# Binding a helical face of CutA with a minibinder

A tyrosine stands out on one face of the divalent-cation tolerance protein CutA from Membranihabitans, its aromatic ring set among mostly charged and polar side chains. This surface is the target of a 91-residue minibinder.

Target sequence: MSLPKIITCYTTISDKESSTKLIDQLLQSKLIACGVAWPAQSQYNWEGNVATEGEYLIYMKSSLALKERLLSRIQDYHPYDVPCILVREVECNLSYHDWVEEQTVV

Starting binder sequence: NREADAFRAEAEAILRDLGGDYDSEEVLSFLEDGLARFGDEFSRDDFSTVSIIREAVMTRLDALSGEEAKRLHERAKKLAFAIMDAAAAKQ

A model of the two together, with the target as the first chain:
Amino acid sequence: MSLPKIITCYTTISDKESSTKLIDQLLQSKLIACGVAWPAQSQYNWEGNVATEGEYLIYMKSSLALKERLLSRIQDYHPYDVPCILVREVECNLSYHDWVEEQTVV
Amino acid sequence: NREADAFRAEAEAILRDLGGDYDSEEVLSFLEDGLARFGDEFSRDDFSTVSIIREAVMTRLDALSGEEAKRLHERAKKLAFAIMDAAAAKQ
């Protein structure tokens, strides 16, 4: 007996205000059920050097049916030219799945 | 404000029939005008209604090709940023 599935979606963004605006728009349009954001420091190779930057991590949950639409909208709204947007299908407890579905029904 | 209430009533009618026979450009103009004229009076529910309608239009436009669809898609995207800014200003 398989557990129900939702999607999780992860992205990063430059600052708290930008993260709040993105999450709020996605909540208001019912493209996500929930967004969690927290500050972090990241390192990565950029133009031949290691960059170190403060940024905000964003972790979101949405219904399975919205996987491709959510990816497209985050791409549209994201201020970066090449944003990191990672999507996974995950199993979860039934009550949470049902809640996620309720928050994303139009 | 009677004009704001009229806007809300029409927006609710559109929300109840998102799969209906509407013109995307006319709906975008309606949302743009409503946000510009009444955005200061919007509740969170008003922002959500406008955002849901805009998303439905954008989804419809995603399925189309051609220069007009591309232009309207960009217009819908700019409206999303305007909604974001208006909603943030009221927090």

All structures and binding outcomes here are computed predictions, untested by experiment.

The binder lays its third and fourth helices across that tyrosine, target Tyr77, and its neighbors. Each round makes one replacement in the parent sequence, meaning the best design so far.

## 1. Threonine 59 to valine

Binder Thr59, in helix 3, hydrogen-bonds to target Arg73. The model reports greatly impaired binding with valine, and finds no reliable pose. Valine is about the size of threonine but lacks its hydroxyl, which suggests that polarity matters here.

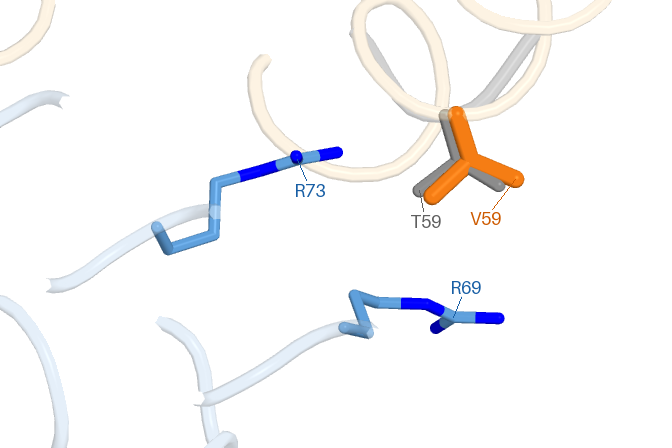
Threonine 59 (gray) to valine (orange), overlaid on the parent pose, with target Arg69 and Arg73 (blue). Dashes in these pictures mark polar contacts in a single prediction; only those that persist from model to model count as bonds in the text.

## 2. Methionine 84 to phenylalanine

Binder Met84, in helix 4, rests against target Gln25 and Tyr77. Per the model, phenylalanine moves binding downward from the parent sequence.

The ring meets target Lys21, Asp24 and Gln25 but leaves Tyr77. Other contacts appear, yet the salt bridges from binder Arg44 to target Asp24 and binder Asp85 to target Lys21 disappear. A rigid ring may disturb neighbors that flexible methionine accommodates.

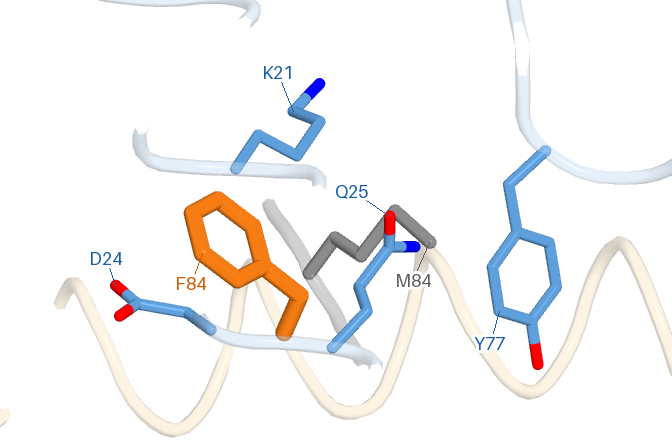
Methionine 84 to phenylalanine, with target Lys21, Asp24, Gln25 and Tyr77.

## 3. Arginine 54 to tyrosine

Binder Arg54, in helix 3, hydrogen-bonds to target Tyr77 and lies near the like charge of target Arg73. Tyrosine is predicted to disfavor complex formation.

The new ring leans on Tyr77, and binder Ser51 gains a hydrogen bond to target Gln25. Losing the bond to Tyr77, or fitting in a bulky ring, probably costs more than removing the repulsion saves.

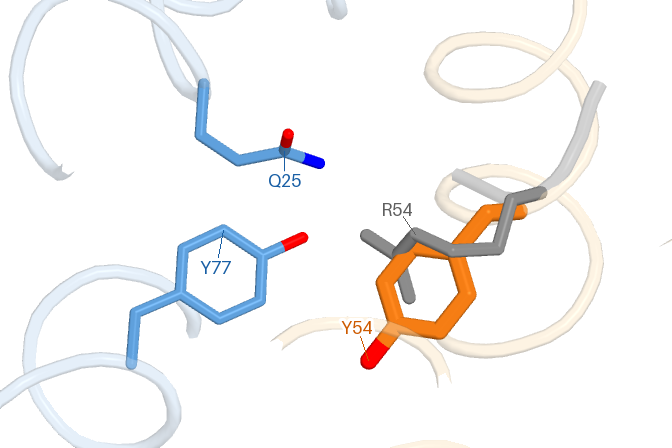
Arginine 54 to tyrosine, with target Gln25 and Tyr77.

## 4. Alanine 88 to leucine

Binder Ala88, late in helix 4, sits against target Lys21. Predicted affinity is sharply reduced with leucine. The complex cannot be placed with confidence, so crowding by the larger side chain is only a plausible explanation.

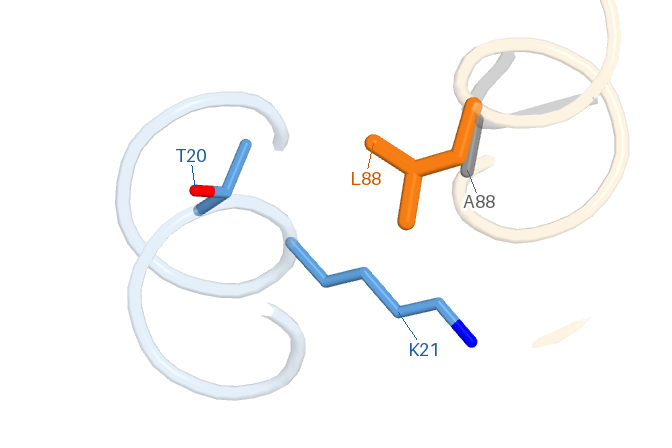
Alanine 88 to leucine, overlaid on the parent pose, with target Thr20 and Lys21.

## 5. Aspartate 85 to glutamate

Binder Asp85, in helix 4, forms a salt bridge with target Lys21. The computed call for glutamate is essentially no change, and the parent sequence stays. The bridge persists, presumably because the flexible lysine can reach a carboxylate on either length of side chain.

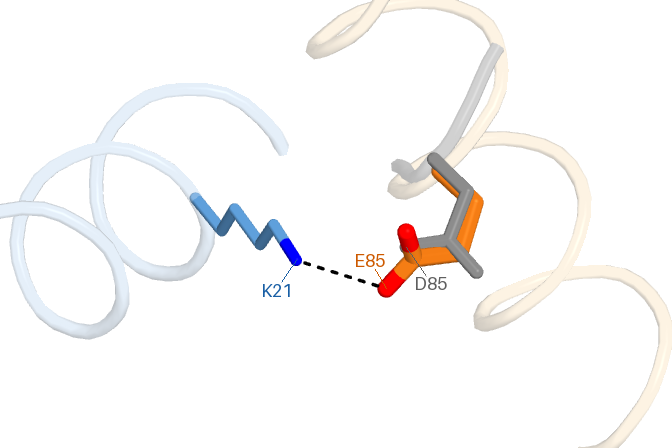
Aspartate 85 to glutamate, with target Lys21.

## 6. Glutamate 55 to leucine

Binder Glu55, in helix 3, lies against target Leu31 and Arg73 and forms a salt bridge with the arginine. In silico, the leucine variant's affinity falls far below that of the parent sequence.

No dependable pose emerges. Leucine offers nonpolar contact but cannot pair with arginine, so the missing charge is the likely cause.

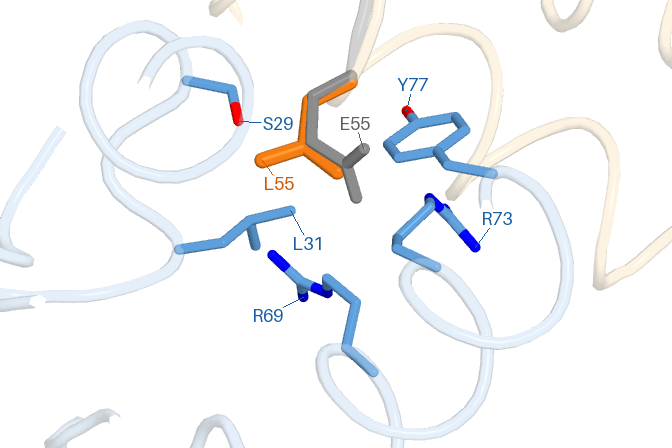
Glutamate 55 to leucine, overlaid on the parent pose, with target Ser29, Leu31, Arg69, Arg73 and Tyr77.

## 7. Alanine 80 to serine

Binder Ala80, in helix 4, touches target Tyr77. The model reports impaired binding with serine.

Serine keeps that contact, but binder Met84 loses Tyr77 and binder Ile52 loses target Val106. A hydroxyl may be poorly suited to the nonpolar packing around the ring.

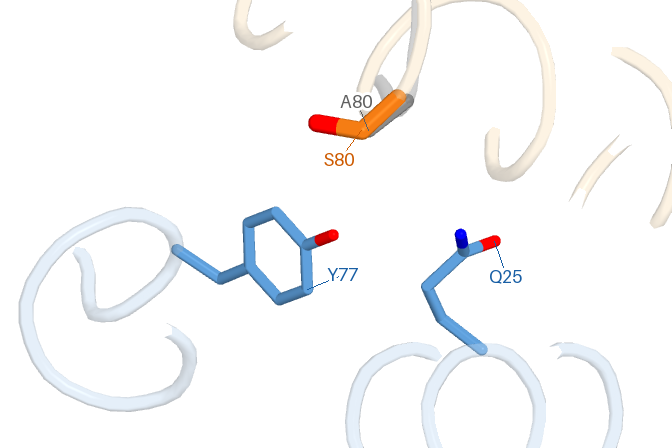
Alanine 80 to serine, with target Gln25 and Tyr77.

## 8. Arginine 44 to aspartate

Binder Arg44, in helix 3, makes a salt bridge with target Asp24. Per the model, aspartate moves binding steeply downward, leaving no trustworthy pose. Reversing the charge probably turns an attraction into a repulsion.

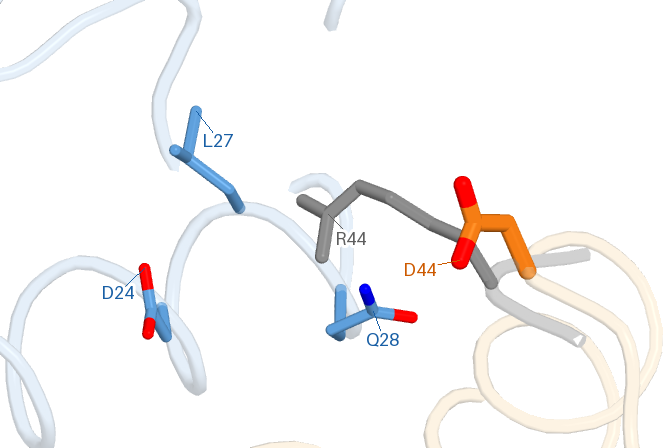
Arginine 44 to aspartate, with target Asp24, Leu27 and Gln28.

## 9. Phenylalanine 81 to lysine

Binder Phe81, in helix 4, presses against target Tyr77. Lysine is expected to strongly disfavor complex formation.

It only grazes target Asp76, while binder Arg54 settles against Tyr77 and binder Met84 against target Lys21. These additions apparently cannot replace the contact between the aromatic rings.

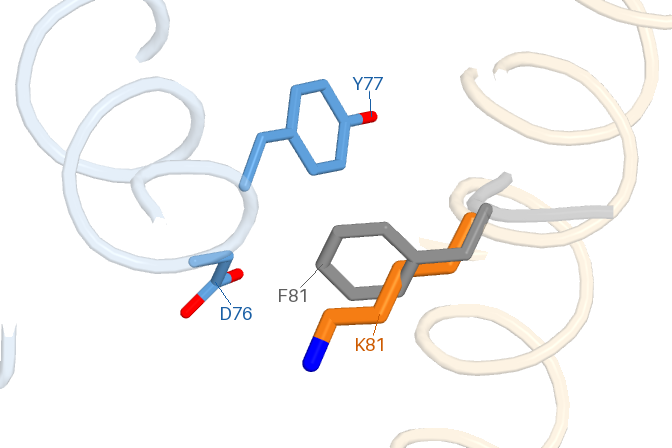
Phenylalanine 81 to lysine, with target Asp76 and Tyr77.

## 10. Threonine 59 to aspartate

Binder Thr59 offers its hydroxyl to target Arg73. Predicted affinity is improved with aspartate, and this variant becomes the parent sequence.

Asp59 lies against target Arg69 and forms a salt bridge with it. Binder Arg44 gains contact with target Gln28, while binder Ala88 loses target Lys21. The new ion pair probably explains the gain: beside these arginines, a carboxylate fares better than a hydroxyl, and a hydroxyl better than valine's methyl.

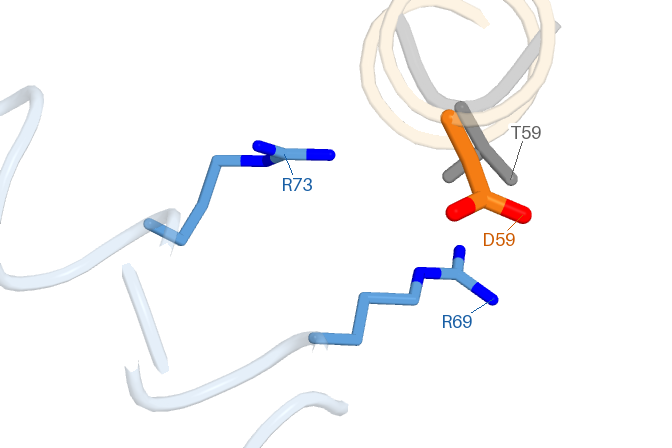
Threonine 59 to aspartate, with target Arg69 and Arg73.

## 11. Alanine 87 to arginine

Binder Ala87, in helix 4, scarcely reaches target Gln28. The computed call for arginine is a loss of binding.

Arg87 lies along Gln28 and forms a salt bridge with target Asp24, but binder Arg44 loses its own bridge to that residue. The arginines seem to compete for one partner, so an ion pair is merely exchanged.

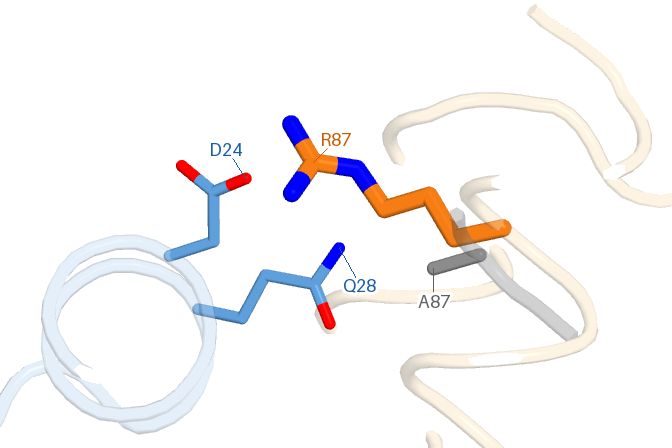
Alanine 87 to arginine, with target Asp24 and Gln28.

## 12. Aspartate 85 to isoleucine

In the current parent sequence, binder Asp85 only brushes target Lys21. In silico, affinity declines steeply with isoleucine, and the pose is uncertain. Since glutamate is tolerated, a negative charge near the lysine may matter even when direct contact is slight.

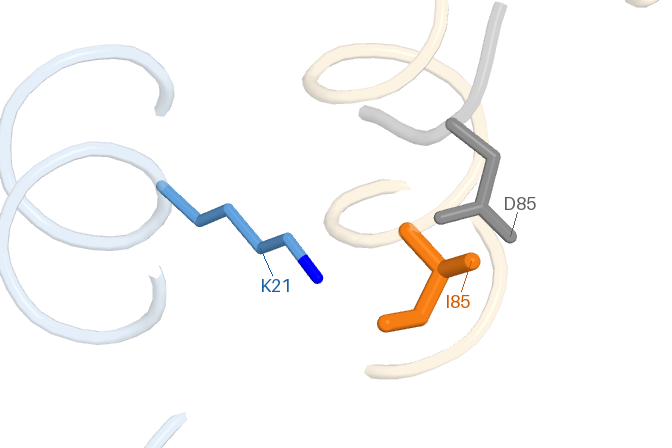
Aspartate 85 to isoleucine, with target Lys21.

## 13. Alanine 56 to glycine

Binder Ala56, in helix 3, has no lasting contact with the target. The model reports severely impaired binding with glycine.

Glycine makes no lasting contact either, but binder Arg44 loses its hold on target Asp24 and Gln28. Local contacts do not explain the result; glycine may loosen the helix that carries much of the interface.

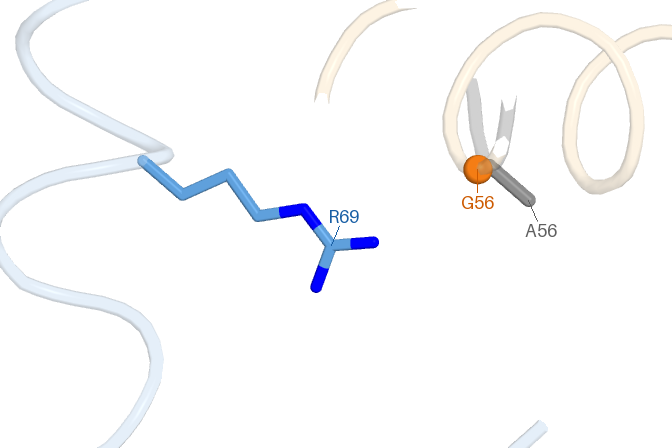
Alanine 56 to glycine, with target Arg69.

## 14. Phenylalanine 81 to serine

Binder Phe81 still rests on target Tyr77. Per the model, serine moves binding far below that of the parent sequence. It makes only glancing contact with target Gln25, and is probably too small and polar to cover the tyrosine.

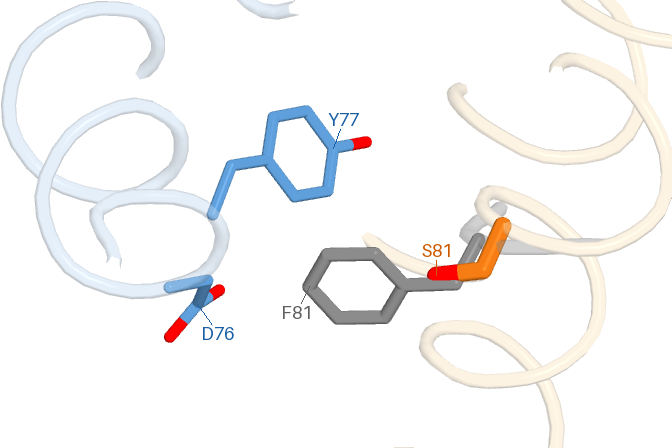
Phenylalanine 81 to serine, with target Asp76 and Tyr77.

## 15. Phenylalanine 81 to methionine

This replacement exchanges the binder ring beside target Tyr77 for a flexible nonpolar chain. It is predicted to disfavor complex formation.

Met81 keeps contact with Tyr77 and binder Ala88 regains target Lys21, but binder Arg44 and Met58 lose their packing against target Gln28 and Asp76, respectively. The loss is milder than with lysine or serine, suggesting that nonpolar bulk helps and an aromatic ring fits best.

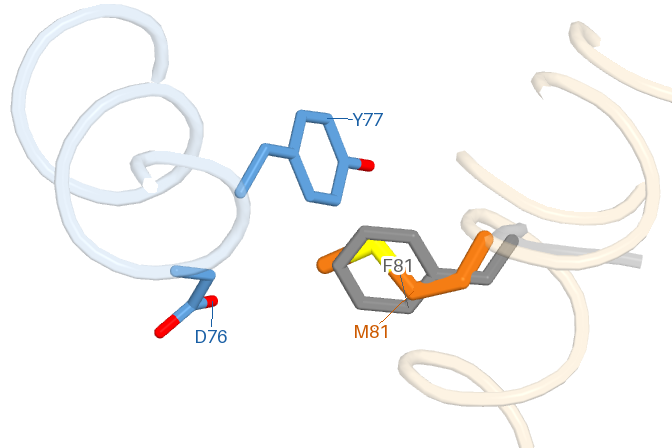
Phenylalanine 81 to methionine, with target Asp76 and Tyr77.

## 16. Arginine 54 to glutamine

Binder Arg54 hydrogen-bonds to target Tyr77 while holding a positive charge near target Arg73. Modelled affinity is improved with glutamine, which joins Asp59 in the parent sequence.

Gln54 keeps the hydrogen bond. Binder Met58 and Lys77 now also touch target Tyr77, and binder Glu55 reaches target Ser29. Tyrosine at this position also removes the charge, so glutamine's advantage probably lies in relieving repulsion while preserving the bond.

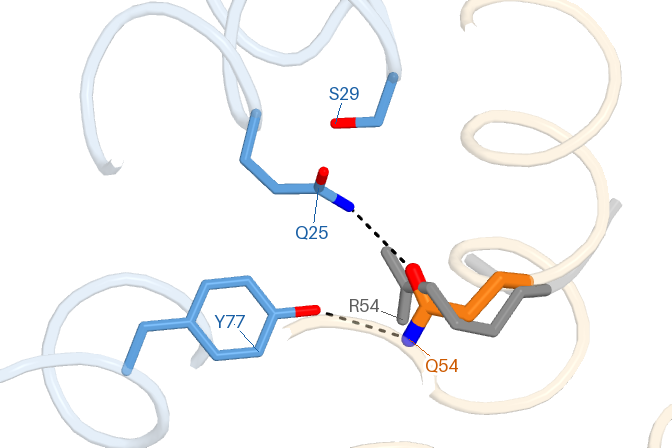
Arginine 54 to glutamine, with target Gln25, Ser29 and Tyr77.

## 17. Leucine 18 to valine

Binder Leu18, in a loop, lightly touches target Val106. The computed call for valine is no appreciable change, and the parent sequence is kept. Valine has no persistent target contact, which suggests that the original one contributes little.

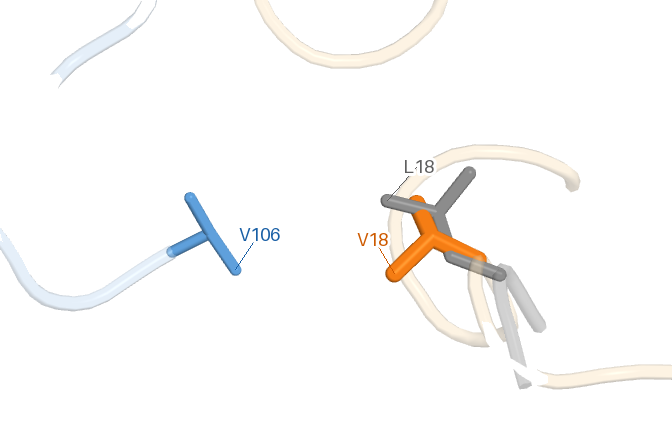
Leucine 18 to valine, with target Val106.

## 18. Aspartate 59 to valine

Binder Asp59 sits against target Arg69 in a salt bridge. In silico, the valine variant's affinity drops far below that of the parent sequence.

Valine holds no stable contact, and the binder shifts. Binder Glu55 loses its packing against target Ser29 and Arg69, and binder Met58 loses target Tyr77. As in round 1, a nonpolar side chain seems unable to anchor the helix beside the arginines.

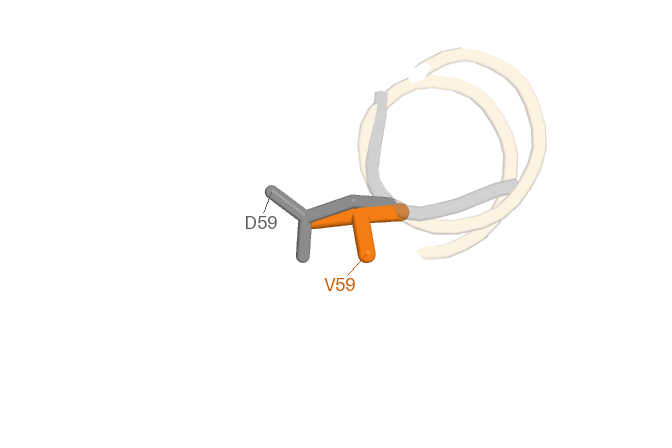
Aspartate 59 to valine, with the parent binder overlaid on the variant's pose.

## The resulting design

The best design comes from round 16 and carries threonine 59 to aspartate and arginine 54 to glutamine. It is predicted to bind far better than the starting design, and its interface is modelled with confidence.

Final binder sequence: NREADAFRAEAEAILRDLGGDYDSEEVLSFLEDGLARFGDEFSRDDFSTVSIIQEAVMDRLDALSGEEAKRLHERAKKLAFAIMDAAAAKQ

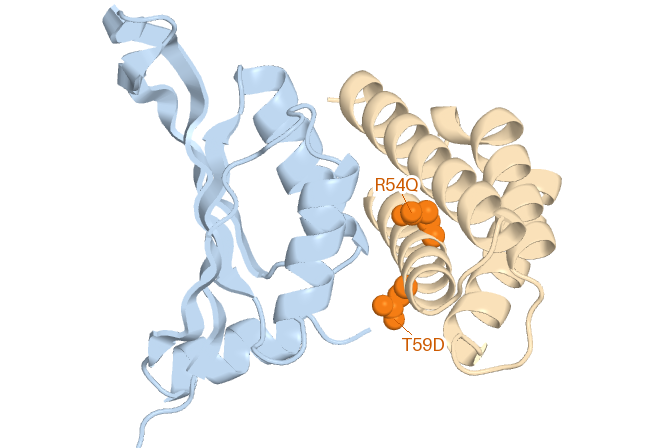
The final complex, with the target pale blue, the binder pale orange, and the replaced side chains, Gln54 and Asp59, as orange spheres.

## What this target wants from a binder

The predictions favor acidic side chains on helix 3, facing target Arg69 and Arg73. In the final model, binder Glu55 pairs with both, Asp59 with Arg69, and Asp62 with Arg73. Nonpolar replacements at binder positions 55 and 59 bring large predicted losses.

Around target Tyr77, they favor a neutral hydrogen-bonding partner, binder Gln54, together with nonpolar packing from a small Ala80, an aromatic Phe81 and a flexible Met84. Binder Met58 and Lys77 add to this cover, while binder Ser48, Ser51 and Ile52 meet the target stretch from Gln28 to Lys30, although no round tests these positions.

Near target Lys21, the preference is for an acid of either length at binder position 85 and for alanine over leucine at 88. Arginine is strongly preferred to aspartate at binder position 44, even though its bridge to target Asp24 is not among the final contacts.

The predictions argue against rings at binder positions 54 and 84, polar side chains at 80 and 81, an arginine at 87 that may compete for target Asp24, and glycine at 56 within the binding helix.